The target was a DUF3885 domain-containing protein from Paenibacillus.

Target sequence: MNITDYLNAKFPGLSLEPPLFYGWKTAIRFELGDPELFGIDGEHYLERVYVRAAELFKALHHPEDDIVLVADAFFTKVSKGQAHKLNLYQRYIKNKKILRHIRMEMIPDDSDESDDASIDPPWYIHRYWLACKTGEIKYMPLIQAICNQDMALRPKMKHRVFFINLTQGTIFHIYDDRGCDVISVTPDTLREVYKKYNGWILEHDREAIDRVFNGKAE

Starting minibinder: MEFIIEIYYPRNFSREAKKLYLKLSKSNPEIRKMSLSRFIQFLKFILYKIFGRKWAGYSGFRIRLR

All structures and outcomes described here were predicted by computer, and none was measured in an experiment.

The first step, W55F in the binder's fourth helix, greatly improved predicted binding. Both residues made a backbone hydrogen bond to the target's R178, but phenylalanine also packed against it, suggesting that the smaller ring fitted better. Elsewhere, the binder's Y8 replaced its neighbor Y9 against the target's Y22. The mutation was kept.

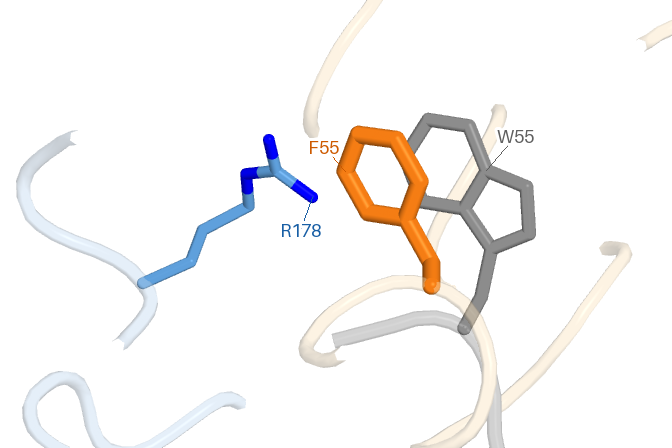
W55F beside the target's R178, with the old side chain in gray, the new one in orange and the target residue in blue. Each close-up shows one of several predicted models, with close polar atoms joined by dashes; the text goes by what most predictions agree on, which may be fewer bonds.

Next came R11E, in a binder loop, and predicted binding fell sharply below that of the best design so far. Arginine had formed a salt bridge with the target's D120. Glutamate lost it and sat near the target's D112, so the charge reversal probably turned attraction into repulsion. R11 stayed.

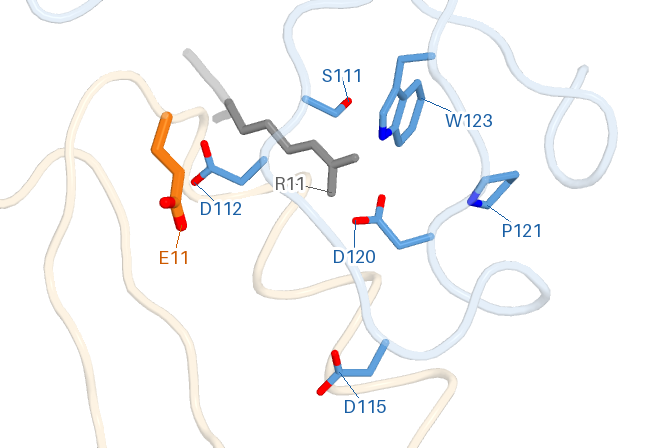
R11E among target residues including D112, D115 and D120.

F45Y, in the third helix, strongly reduced predicted binding and was dropped. Tyrosine still rested on the target's F38 and also reached G39. The added hydroxyl may have been unwelcome against this nonpolar surface, though the local contacts did not explain so large a loss.

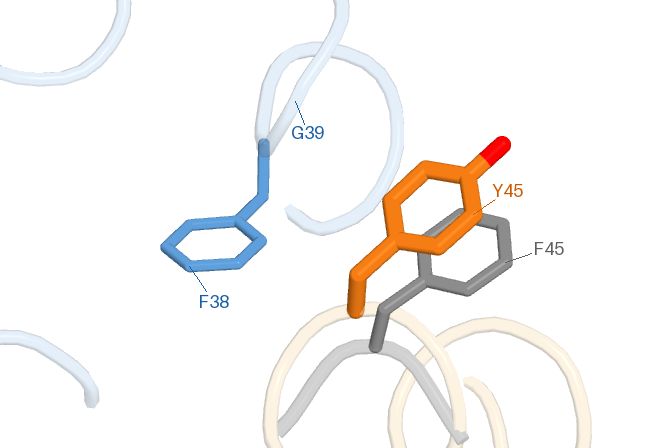
F45Y with the target's F38 and G39.

With the loop mutation Y58D, predicted binding was much reduced. The backbone hydrogen bond to the target's R178 survived, but the binder's Y8 and P10 lost their packing on the target's Y22 and E17. The aromatic ring may have supported the binding pose in a way that a short, charged side chain could not. Tyrosine was retained.

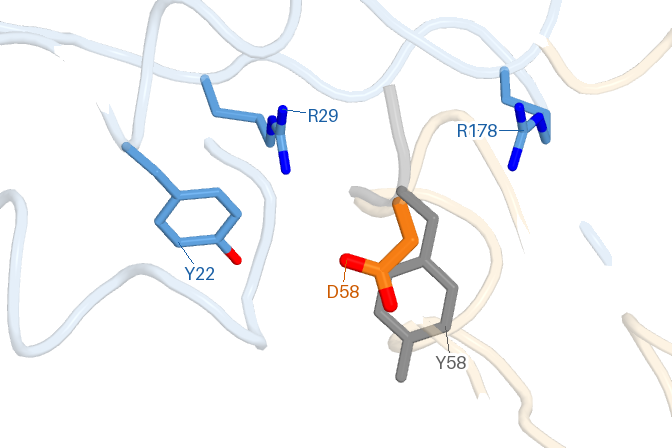
Y58D with the target's Y22, R29 and R178.

In the first helix, L22E caused a large drop in predicted binding and was discarded. Leucine had packed against the target's I119, which glutamate only grazed. A charged group was probably a poor partner for that hydrophobic side chain.

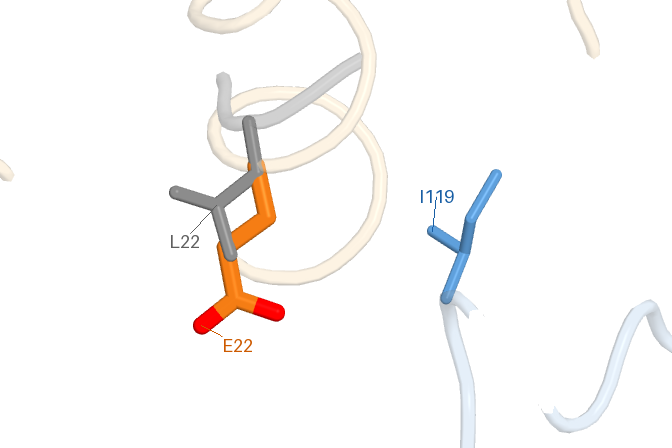
L22E beside the target's I119.

The loop mutation Y8M reduced predicted binding. Methionine kept tyrosine's contact with the target's Y22 and added one with P19, so touching more residues was no guarantee of a gain. A flat, rigid ring may have suited this patch better than a flexible chain, and Y8 remained.

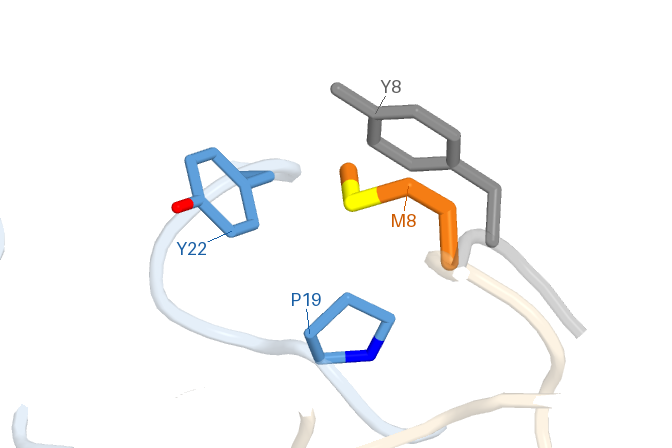
Y8M with the target's P19 and Y22.

One position along, Y9K improved predicted binding and was carried forward. Tyrosine's hydrogen bond to the backbone of the target's D112 disappeared, and lysine only brushed the target's P18 and P19, while the binder's I7 gained contact with the target's Y22. These changes offered no clear explanation, although a positive charge plausibly suited the nearby acidic target loop.

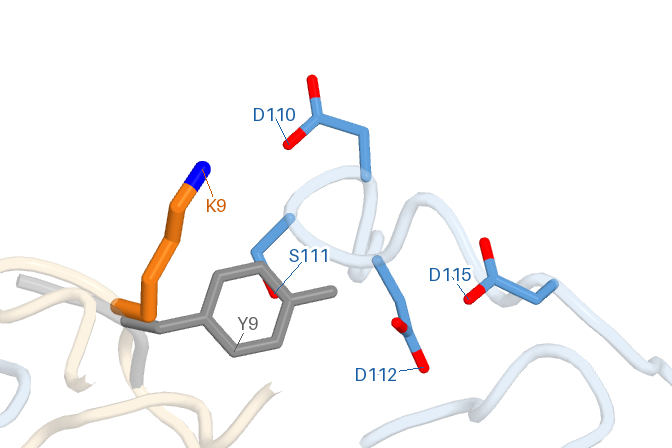
Y9K with the target's D110, S111, D112 and D115.

K44R, in the third helix, left predicted binding far below that of the best design so far. Lysine had made salt bridges to both D150 and D177 on the target. Arginine kept the D177 bridge and the packing on the target's F38, but merely rested against D150. Its bulkier tip may have fitted less well between the two acids, close to the target's positive R178. Lysine stayed.

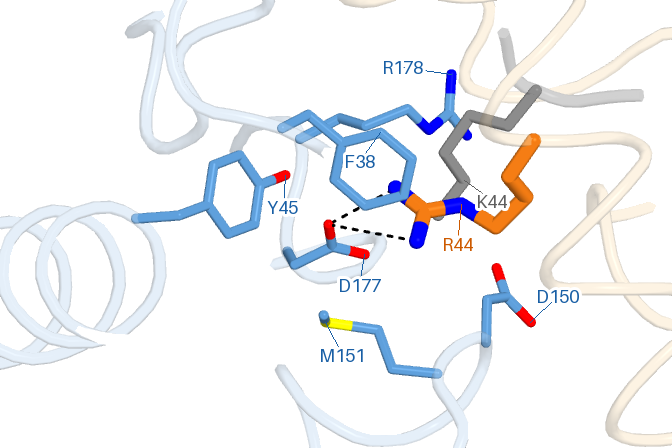
K44R among target residues including F38, D150, D177 and R178.

Predicted binding improved with I40K, a turn earlier on the same helix. Isoleucine had packed against the target's D150 with no way to answer its charge. Lysine preserved that packing and added a salt bridge, the likely source of the gain. It joined W55F and Y9K in the best design so far.

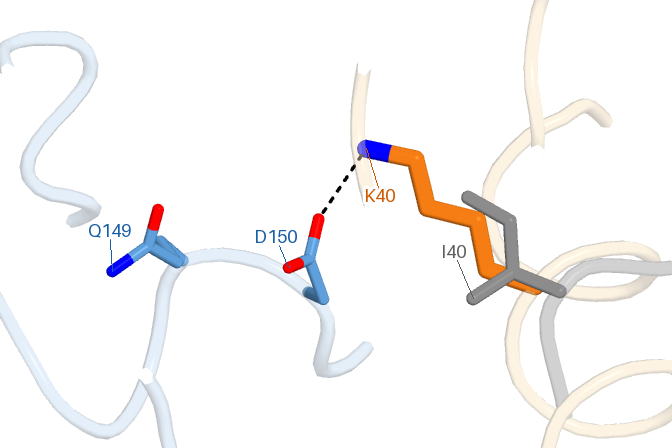
I40K with the target's Q149 and D150.

At the same position, K40R left predicted binding essentially unchanged and was not adopted. Arginine lay against the target's D150 without forming the salt bridge. A positive charge near this acid may therefore have mattered more than the exact pairing.

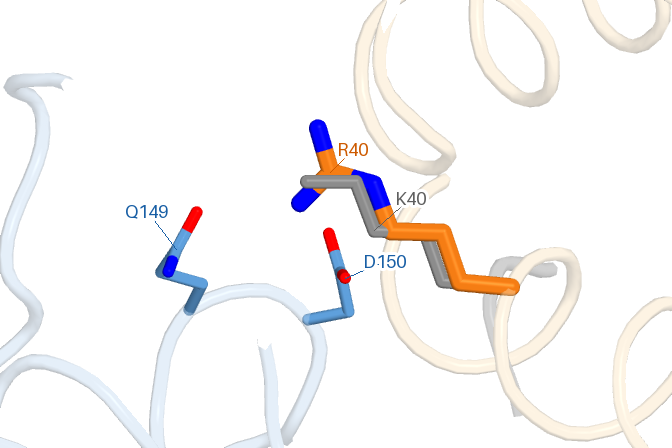
K40R with the target's Q149 and D150.

A56G, in the fourth helix, made no appreciable difference to predicted binding. Glycine kept the backbone hydrogen bond to the target's Y175 but lost alanine's contact with L202, while the binder's S59 gained a hydrogen bond to the target's D181. Either the methyl group contributed little or the changes offset each other. Alanine was left in place.

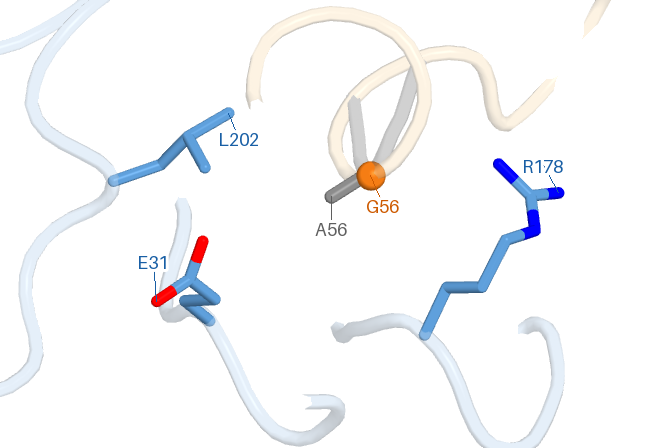
A56G with the target's E31, R178 and L202.

The next step, I31V in the second helix, sharply reduced predicted binding and was rejected. Neither residue made lasting contact with the target, so the effect was presumably indirect. Removing a methyl group may have altered the binder's internal packing, which would fit the contacts lost or shifted at its Y8, P10 and Q41.

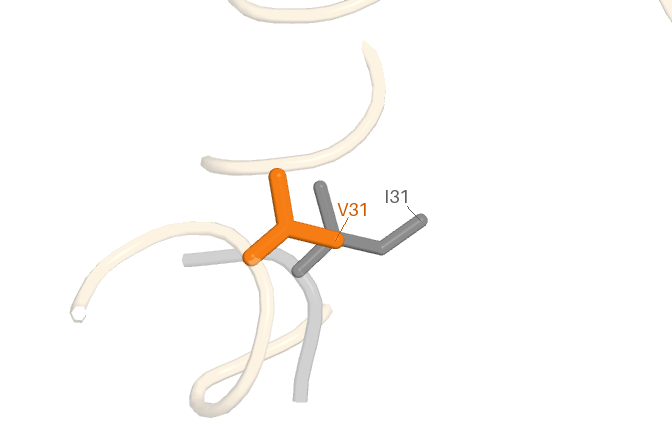
I31V, with no target residue close enough to be drawn.

Predicted binding also dropped steeply with F61E, in the second strand. Phenylalanine had only skimmed the target's R178, and glutamate had no consistent partner. So faint a contact seemed unlikely to explain the loss, and the hydrophobic ring may instead have supported the binder's fold. F61 was retained.

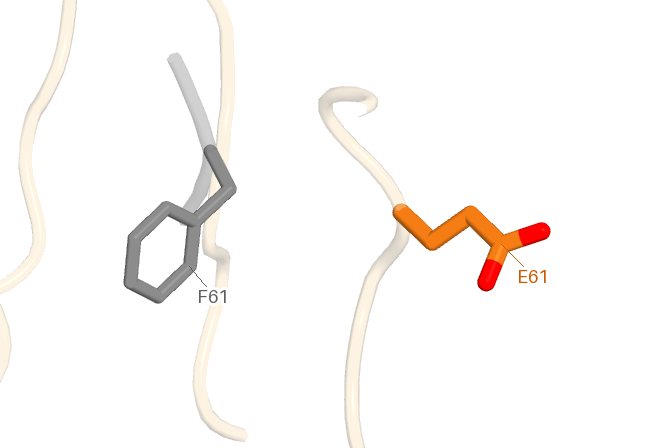
F61E, with the old binder laid onto the new pose and no target residue near enough to show.

F55M, back in the fourth helix, greatly reduced predicted binding, so phenylalanine stayed. Methionine kept both the backbone hydrogen bond and the packing with the target's R178, leaving no obvious local cause. Since tryptophan had also fared much worse, the position seemed to favor the particular size and shape of a phenyl ring.

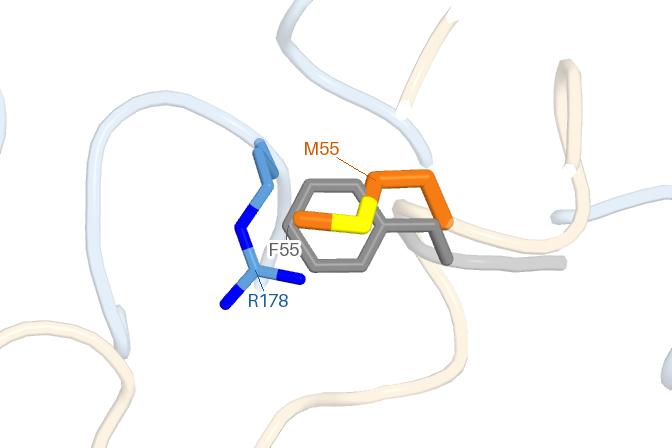
F55M beside the target's R178.

In the loop after that helix, S59W brought a large reduction in predicted binding and was set aside. Serine had hydrogen-bonded to the target's R29 and nestled against Y175. Tryptophan lost both contacts and made a backbone hydrogen bond to the target's R178 instead. It was probably too bulky for the space serine had occupied.

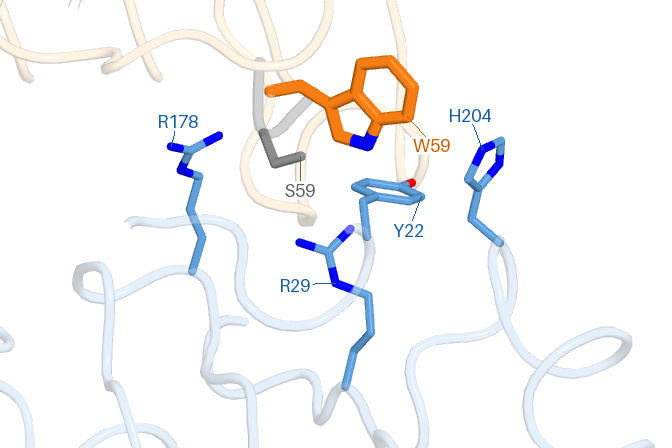
S59W with the target's Y22, R29, R178 and H204, the old binder laid onto the new pose.

R62H, in the second strand, reduced predicted binding substantially. Arginine had donated a hydrogen bond to the backbone of the target's E113, whereas histidine found no stable contact. Shorter and mostly uncharged, it probably could neither reach nor complement this acidic loop. Arginine was kept.

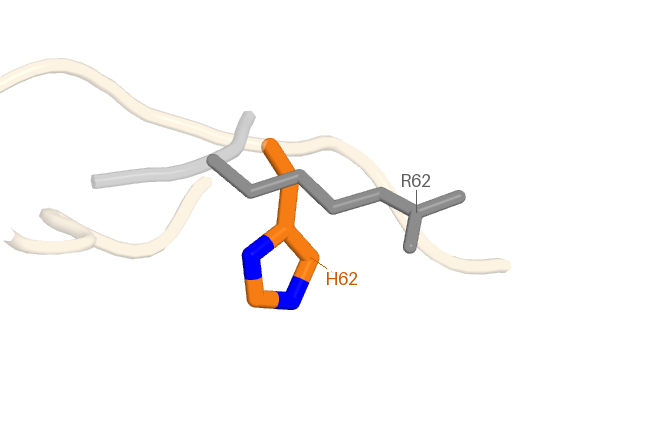
R62H, with the old binder laid onto the new pose and no target residue within drawing range.

With Q41M, in the third helix, predicted binding was about the same. Methionine packed against the target's F38 and M151 as glutamine had, but gave up a hydrogen bond to the backbone of the target's D150. Packing thus appeared to be this position's main contribution. The mutation was not carried forward.

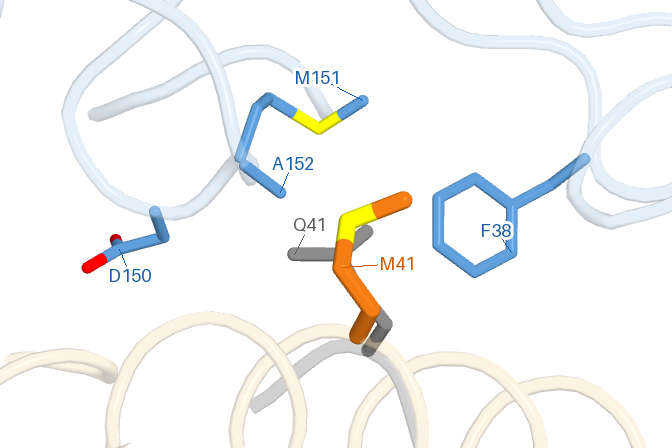
Q41M with the target's F38, D150, M151 and A152.

The best design overall combined W55F, Y9K and I40K, and its predicted binding was greatly improved over the start. Its interface was modelled with confidence, and in that model the binder's K9 formed a salt bridge with the target's D112.

Final sequence: MEFIIEIYKPRNFSREAKKLYLKLSKSNPEIRKMSLSRFKQFLKFILYKIFGRKFAGYSGFRIRLR

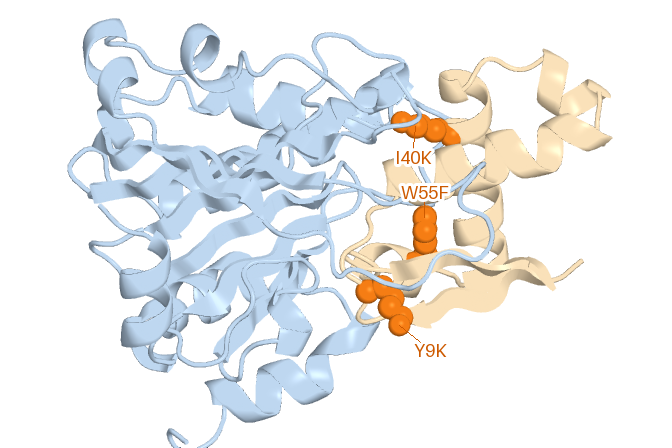
The whole final complex, with the target in pale blue, the binder in pale orange and the side chains that differ from the start as orange spheres.

Taken together, the predictions favored positive binder side chains facing the target's acidic loops: K9 toward D112, R11 toward D120, K40 toward D150, K44 toward D177 and R62 toward the backbone of E113. Lysine and arginine served about equally at position 40, but position 44 strongly preferred lysine. For packing, they favored the binder's F55 on the target's R178, and likewise F45 on F38, L22 on I119 and Y8 on Y22, with a small, polar S59 beside the target's R29 and Y175. Binder position 41 tolerated methionine, and position 56 tolerated glycine.

The predictions argued against acidic residues at binder positions 11, 22, 58 and 61, a bulky ring at 59, and even the similar side chains tried at 45 and 55. They also favored preserving the binder's hydrophobic I31 and F61, which made little or no contact with the target but may have held the interface in shape.